# Fitting a helical minibinder to a NUDIX hydrolase

The site on this NUDIX hydrolase from Rhodobacterales poses a mixed chemical problem. Its strands expose hydrophobic side chains, while the surrounding loops carry polar and charged groups, so a binder has to cover the greasy surface without burying its polar neighbours unpaired. All structures and outcomes here are computed predictions, untested by experiment.

Target sequence: MTAPFVKQLPISVRADNKSDVRTQFAALCYRVKSGKIEVLLITSRGTGRWIVPKGWPMDGQTPAQSAMQEAWEEAGVVGKAYDRCLGLYSYTKVIAPKAGLPCVAMVYPVAVKSLQSDYPEAGERRRKWFSQKKAAQMLQEPELARIVRDFDPKMLR

Starting binder sequence: MTKEEEAEEIARILLRELKNVLSEFPGLPEESRKQITEAFLLFIRSIFKEYGLSEEKFKKAVQ

Here is the predicted structure of the unmutated complex.
């Protein structure tokens, strides 16, 4: 359904000339199963939409390490994050009616070795493996969907 | 504000955030810094395209 002309308006220019952007780090958690790429998605706590693990910068960690930590905390992922930014996507974090704080997220690949059942946000979110194509279809952010659709682990070598 | 002026303001905001991110992580390898910069520029380019603005206008905005 998504077309290349999907509007991308993540940045508010009406915030009283104090426009600002906050950066998070997101994890594209993947595995290769029978030669096919699969992507792990989680549900958002509020609306239950399928998203990727993401969060704010963590003291003393690189962007890739922050993404790995969020993959652990939100999805129970044990694996390896690669220091390879795959791209950006944007979303507006709802903090008040009509007053959105625009956010961008830098996406890092995380190769999943295993999933643990006992992890910080266990029970707060669902997690599920999707084929690469299906994962891209489940995501609401067009840039993120494109990043997922185009991802190939060979680019990490 | 025109479409072009909005896109230019968004570019300025994103370029400022790029600078902040790179300064927040001063120990990153040069290749990592290049990849982050490219990711931001590609994202800004996609915004200009969405606004119907030419590649030349994008290049001018990000020099």
């Amino acid at each position: 359904m998504t077309a290349p002309f999907v509007k991308q308006l993540p940045i508010s220019v009406r915030a009283d000339n104090k426009s600002d952007v906050r950066t998070q780090f997101a994890a594209l958690c993947y595995r290769v199963k029978s030669g096919k790429i699969e992507v792990l998605l989680i549900t958002s706590r509020g609306t239950g939409r399928w998203i990727v693990p993401k969060g704010w910068p963590m003291d003393g960690q690189t962007p890739a390490q922050s993404a790995m930590q969020e993959a652990w905390e939100e999805a129970g992922v044990v694996g390896k994050a690669y220091d390879r930014c795959l791209g950006l996507y944007s979303y507006t974090k709802v903090i008040a009616p009509k007053a959105g704080l625009p956010c961008v997220a830098m996406v890092y690949p995380v190769a999943v070795k295993s999933l643990q059942s006992d992890y910080p946000e266990a029970g707060e979110r669902r997690r599920k493996w999707f084929s690469q194509k299906k994962a891209a279809q489940m995501l609401q952010e067009p840039e993120l969907a494109r990043i997922v659709r185009d991802f190939d682990p060979k680019m990490l070598r | 504000m025109t479409k072009e002026e909005e896109a230019e303001e968004i570019a300025r905001i994103l370029l400022r955030e790029l600078k902040n991110v790179l300064s927040e992580f001063p120990g990153l390898p040069e290749e990592s810094r290049k990849q982050i910069t490219e990711a931001f520029l590609l994202f800004i380019r996609s915004i200009f395209k969405e606004y119907g603005l030419s590649e030349e206008k994008f290049k001018k905005a990000v020099q």

The binder meets the site with two helices and their connecting loop. Each candidate mutates the reference, meaning the best binder so far, and is compared with it.

## The helix faces and the connecting loop

The first candidate combines Leu14→Val and Ile36→Phe. Leu14, on helix 1, grazes target Ile11, Val21 and Val104, while Ile36, on helix 2, rests against target Met106. It ranks far lower, and the binder cannot be placed reliably. A rigid ring may crowd the interface, or the shorter valine may support helix 1 poorly.

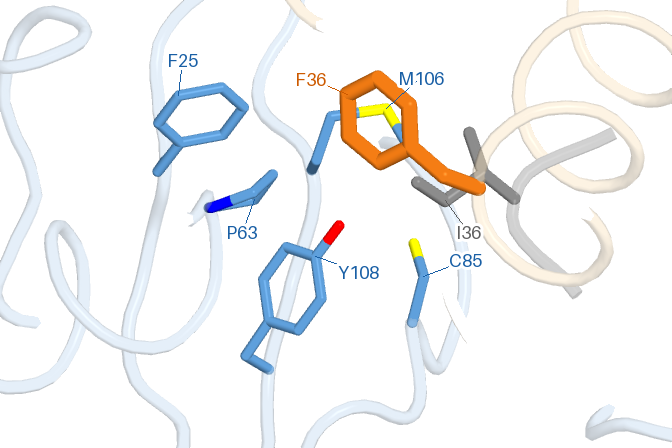
Ile36→Phe, with the old side chain gray, the new one orange, and target residues including Met106 and Tyr108 blue. Each close-up shows one of several predicted models, with close polar atoms joined by dashes; the text counts only contacts that most of the models share.

Leu14→Asn comes next, paired with Glu17→Met at a residue that hydrogen bonds to target Thr23. The modelled interaction gets much weaker, leaving no dependable binding geometry. Methionine cannot reproduce the carboxylate's hydrogen bond, and asparagine puts an amide among hydrophobic neighbours, so either could be responsible.

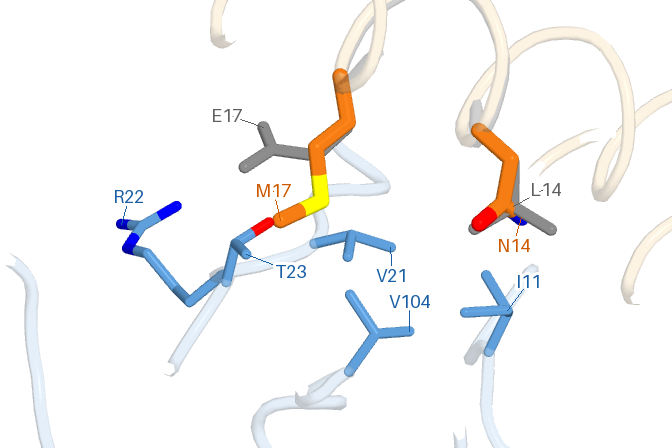
Glu17→Met and Leu14→Asn, overlaid on the earlier pose near target Ile11, Val21 and Thr23.

Phe25→Tyr alters a binder loop residue lying against target Phe25, Thr62 and Pro63, and Ile36→Glu alters the neighbour of target Met106. This candidate ranks higher and becomes the reference. Tyrosine keeps the ring's contacts, while glutamate stays against Met106 and hydrogen bonds to target Tyr108. Binder Ile47 also reaches target Ile11. The new hydrogen bond may help, but the mutations are not tested separately.

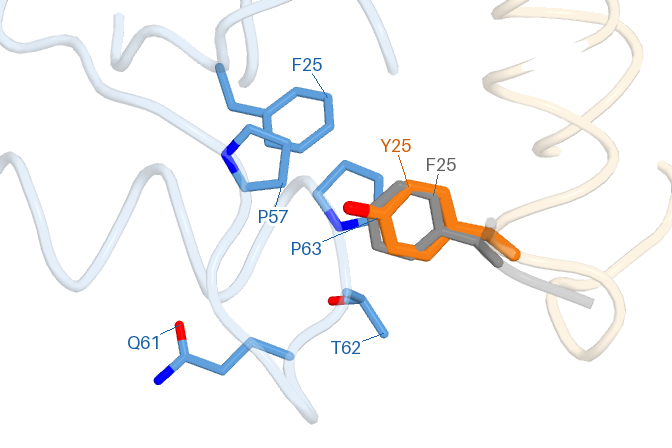
Binder Phe25→Tyr beside target Phe25, Thr62 and Pro63.

The next candidate carries Arg16→Lys, Asn20→Arg, Glu36→Ile and Phe40→Trp. Arg16 forms a salt bridge with target Asp20, binder Asn20 has no lasting partner, Glu36 bonds to target Tyr108, and Phe40 covers target Leu88 and Met106. The modelled interaction gets stronger, and all four mutations carry forward.

Trp40 extends its coverage to target Val104, which binder Phe43 now meets too. Lys16 only brushes Asp20, and Arg20 stays free. Ile36 keeps Met106 but gives up the Tyr108 bond, and binder Glu17 loses a bond to the backbone of target Thr23. Broader burial by the indole plausibly outweighs these polar losses.

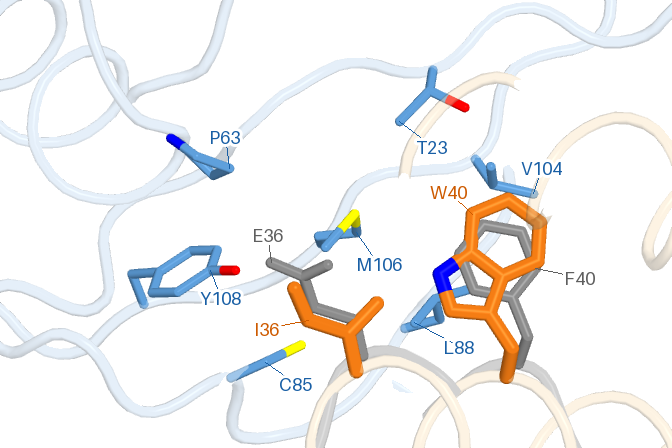
Phe40→Trp and Glu36→Ile among target Leu88, Val104, Met106 and Tyr108.

## The polar rim and the flanking loops

Pro29→Ser changes a loop residue that skims target Asp83, and Gln35→Asn shortens a helix 2 residue lying against target Arg84. The pair ranks higher, giving a new reference. Ser29 makes no persistent contact, and binder Leu28 leaves target Pro63. Asn35 keeps Arg84, adds target Cys85 and hydrogen bonds to its backbone. The shorter amide seems well spaced for that backbone, though removing the proline may also matter.

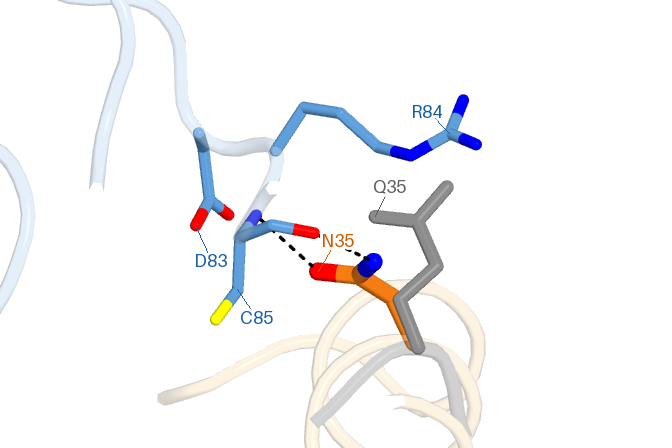
Gln35→Asn alongside target Asp83, Arg84 and Cys85.

Glu9→Asp, Ile10→Glu, Ile13→Asn and Ser32→Arg arrive together. On helix 1, Glu9 leans on target Val13, Ile10 lightly touches target Ile11 and Val13, and Ile13 meets target Val21. On helix 2, Ser32 hydrogen bonds to target Asp83. The result ranks far lower, with no trustworthy placement. Polar replacements for the isoleucines probably suit their aliphatic partners poorly, and arginine may be too long for the serine's spot despite its complementary charge.

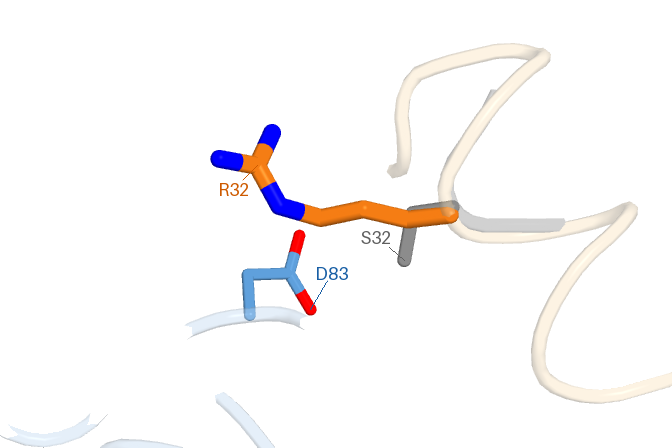
Ser32→Arg, superimposed on the earlier pose beside target Asp83.

Another candidate combines Ile10→Val, Lys16→Arg, Tyr25→Ser and Trp40→Phe. In this reference Ile10 skims target Ile11 and Val13, Lys16 forms a salt bridge with target Asp20, and the two rings cover the patches around target Pro63 and Val104. The modelled interaction gets weaker.

The binder shifts, with Val10 settling against Ile11 and Arg16 just reaching target Ser19. Ser25 keeps only a trace of contact with Pro63, Phe40 misses Val104, and binder Asn35 leaves target Arg84. Lost aromatic surface is a likely cause.

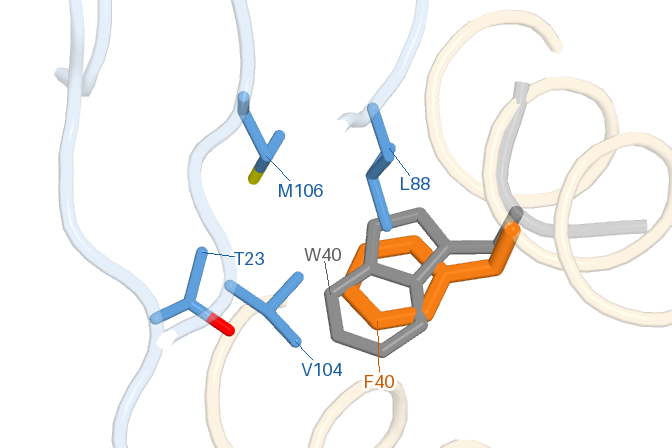
Trp40→Phe opposite target Leu88, Val104 and Met106.

## Across the strands

Glu17→Tyr and Ala39→His introduce a ring on each helix. Glu17 lies against target Val21 and bonds to target Thr23, while Ala39 sits against target Cys85. This candidate ranks far lower.

In the displaced binder, Tyr17 only grazes target Thr23 and Leu101. His39 bonds to the Cys85 backbone and also contacts target Leu86 and Gly87. Binder Val21 trades target Thr23 for Met106, binder Tyr25 gains target Gln61, and binder Ile13 loses target Val21. The added contacts apparently fail to compensate for unseating helix 1.

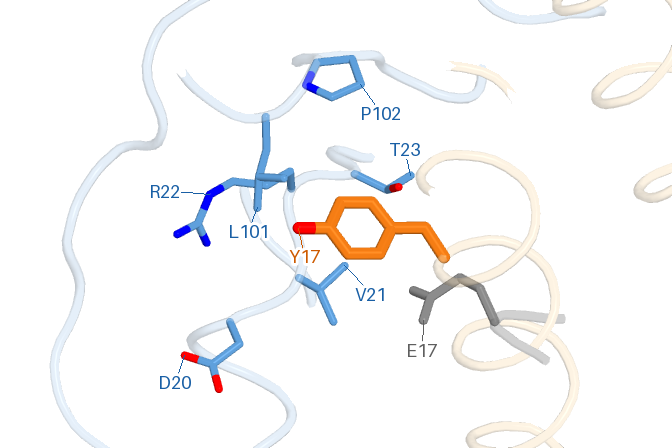
Glu17→Tyr near target Val21, Thr23 and Leu101.

Asn35→Phe replaces the amide bonded to target Cys85, and Phe43→Met replaces a ring touching target Leu88, Tyr89, Val104 and Glu143. The modelled interaction becomes much weaker. Phe35 retains only target Arg84 and Met43 only Leu88, although binder Val21 gains target Met106. Both the missing backbone bond and the reduced strand coverage may contribute.

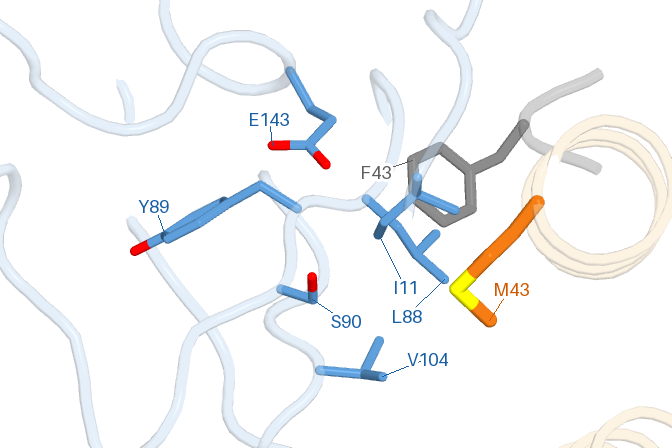
Phe43→Met with target Leu88, Tyr89, Val104 and Glu143.

Lys16→Arg and Trp40→Phe now appear as a pair, changing the partner of target Asp20 and the ring over target Leu88, Val104 and Met106. The candidate ranks lower. Arg16 preserves the salt bridge and binder Glu17 adds contact with target Thr23, but Phe40 falls short of Val104. With the charge pairing intact, the smaller ring is the likelier explanation.

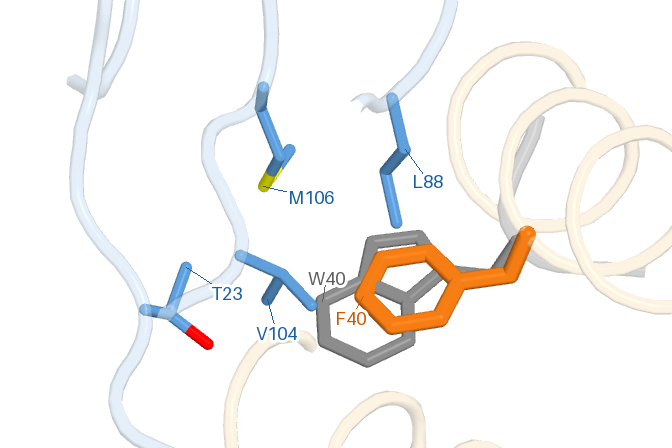
Trp40→Phe facing target Thr23, Leu88, Val104 and Met106.

## Helix 1 and the far end of helix 2

Leu14→Tyr enlarges the residue at the fringe of target Ile11, Val21 and Val104, while Glu50→Asp shortens an acid close to the similarly charged target Glu143. The modelled interaction is far weaker, and no reliable arrangement emerges. Leu14 may mainly support the binder's own packing, which would fit the losses with smaller, polar and aromatic replacements, although each comes with another mutation.

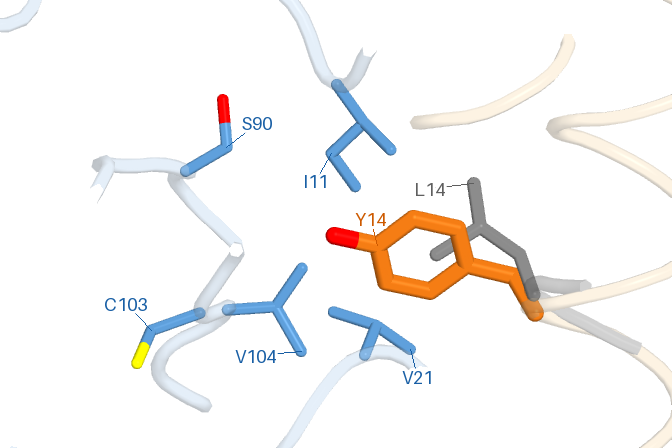
Leu14→Tyr, laid over the earlier pose near target Ile11, Val21 and Val104.

The following candidate has Leu14→Met, Glu17→Asp, Phe43→Trp and Glu50→Pro. These alter, respectively, the light contact around target Ile11, the bond to target Thr23, the ring against target Leu88 and Tyr89, and the acid near target Glu143. It ranks far lower and cannot be positioned with confidence. Aspartate may fall short of Thr23, tryptophan may crowd the strands, and proline can disrupt a helix, so no single cause stands out.

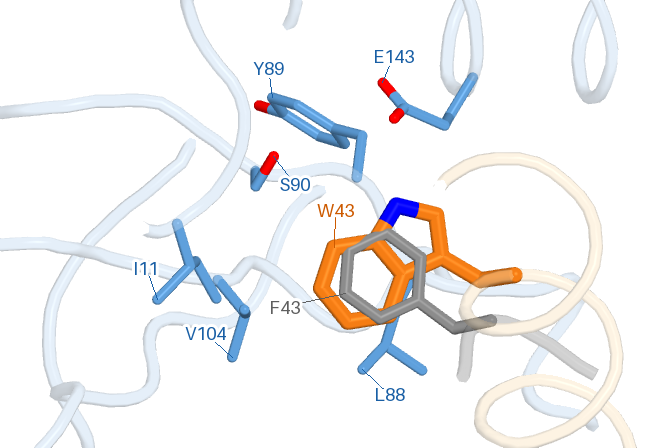
Phe43→Trp, overlaid on the earlier pose with target Leu88, Tyr89, Ser90 and Glu143.

Glu6→Leu and Glu50→Asn remove two acids, the first brushing target Ser12 and Val13, the second near target Glu143. The ranking is essentially unchanged, and the reference stays. Leu6 rests on Val13, Asn50 skims target Lys7, and binder Ile13 gains target Ser19. Added packing and less charge repulsion look helpful, so the contacts do not explain the lack of gain.

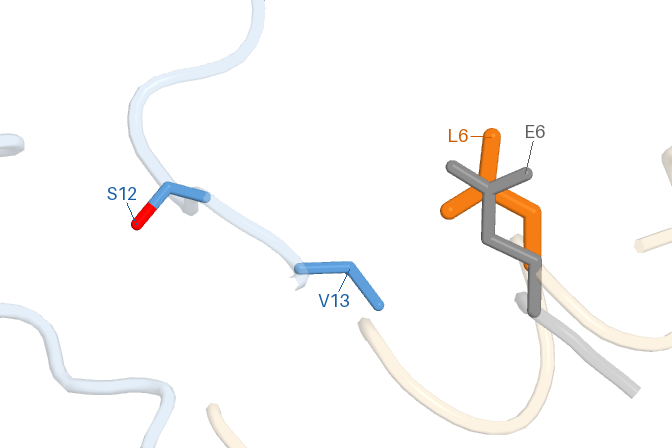
Glu6→Leu next to target Ser12 and Val13.

## Around target Thr23 and Leu88

Ile10→Met changes a light contact with target Ile11 and Val13, and Val21→Ala trims the binder residue resting on target Thr23. The modelled interaction weakens sharply. Met10 lies more fully against Ile11 and Val13, but Ala21 has no stable partner, the binder moves, and its Tyr25 loses target Thr62. The valine may be a spacer that helps seat helix 1.

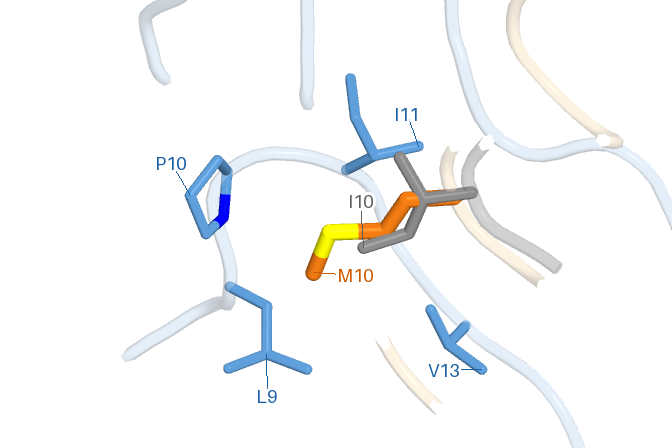
Ile10→Met beside target Pro10, Ile11 and Val13.

Glu17→His and Val21→His replace the binder's hydrogen bonding partner and packing partner for target Thr23. The candidate ranks far lower, without a dependable placement. Two imidazole rings may fit poorly in space that suits a flexible acid and a compact hydrophobe.

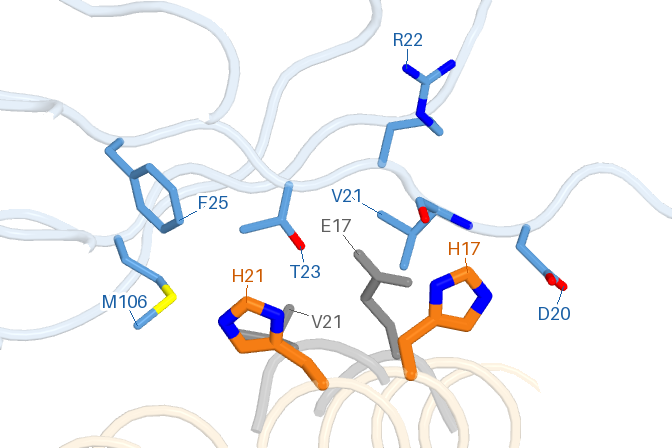
Binder Val21→His and Glu17→His, superimposed on the earlier pose near target Thr23, Phe25 and Met106.

Leu18→Ala and Arg20→Asn, at binder positions without lasting target contacts, accompany Ala39→Asn beside target Cys85 and Trp40→Phe over target Leu88, Val104 and Met106. A much weaker modelled interaction follows. The binder changes position, with its residues 18 and 20 still unengaged. Asn39 just reaches Leu88, and Phe40 keeps Leu88 alone. Reduced strand coverage probably contributes, and losing Leu18 may loosen the binder's core.

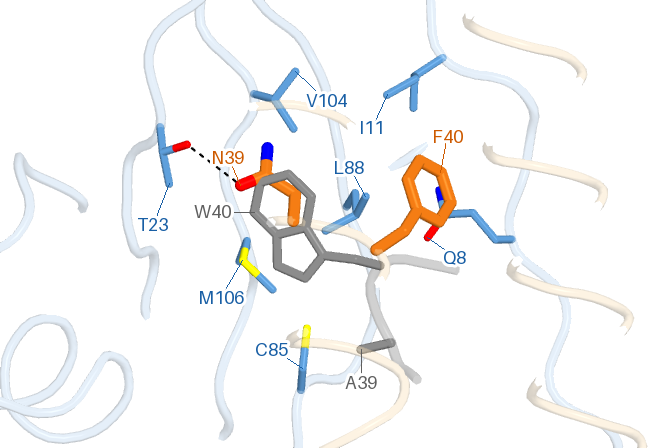
Trp40→Phe and Ala39→Asn with target Cys85, Leu88, Val104 and Met106.

## The whole interface

The best design is the reference established by Pro29→Ser and Gln35→Asn, which also carries Arg16→Lys, Asn20→Arg, Phe25→Tyr and Phe40→Trp. It ranks far higher than the start, and its interface is predicted with confidence.

Final binder sequence: MTKEEEAEEIARILLKELKRVLSEYPGLSEESRKNITEAWLLFIRSIFKEYGLSEEKFKKAVQ

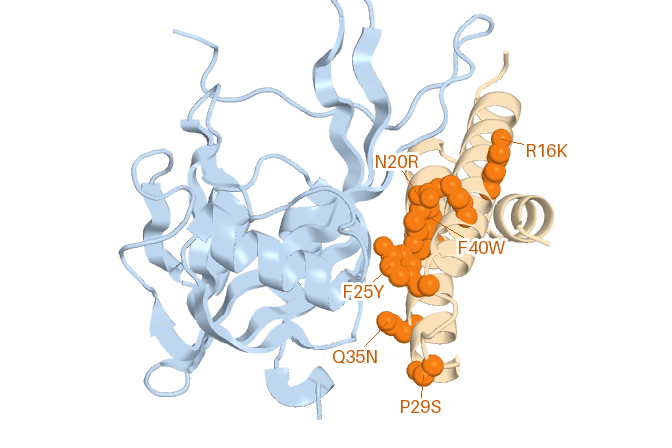
The final complex, with the target pale blue, the binder pale orange, and side chains that differ from the start as orange spheres.

The predictions favor broad aromatic coverage of the strands, with binder Trp40 over target Leu88, Val104 and Met106, flanked by binder Phe43 and Ile36. They also favor an aromatic residue at binder position 25, against target Phe25, Thr62 and Pro63. Along helix 1, the preferred design keeps aliphatic Ile13 and Val21 against target Val21 and Thr23, with binder Leu14 in support.

Around this centre, the predictions favor polar groups of suitable reach: binder Glu17 to target Thr23, binder Lys16 to target Asp20, binder Ser32 to target Asp83, and binder Asn35 to the backbone of target Cys85.

They disfavor shrinking the rings at binder positions 25, 40 and 43, making the hydrophobic face of helix 1 polar, enlarging Ala39, or replacing binder Leu14, Glu17 or Val21. Every candidate combines mutations, so these preferences are inferences from recurring patterns. Overall, the predictions favor added contact when it leaves both helices seated.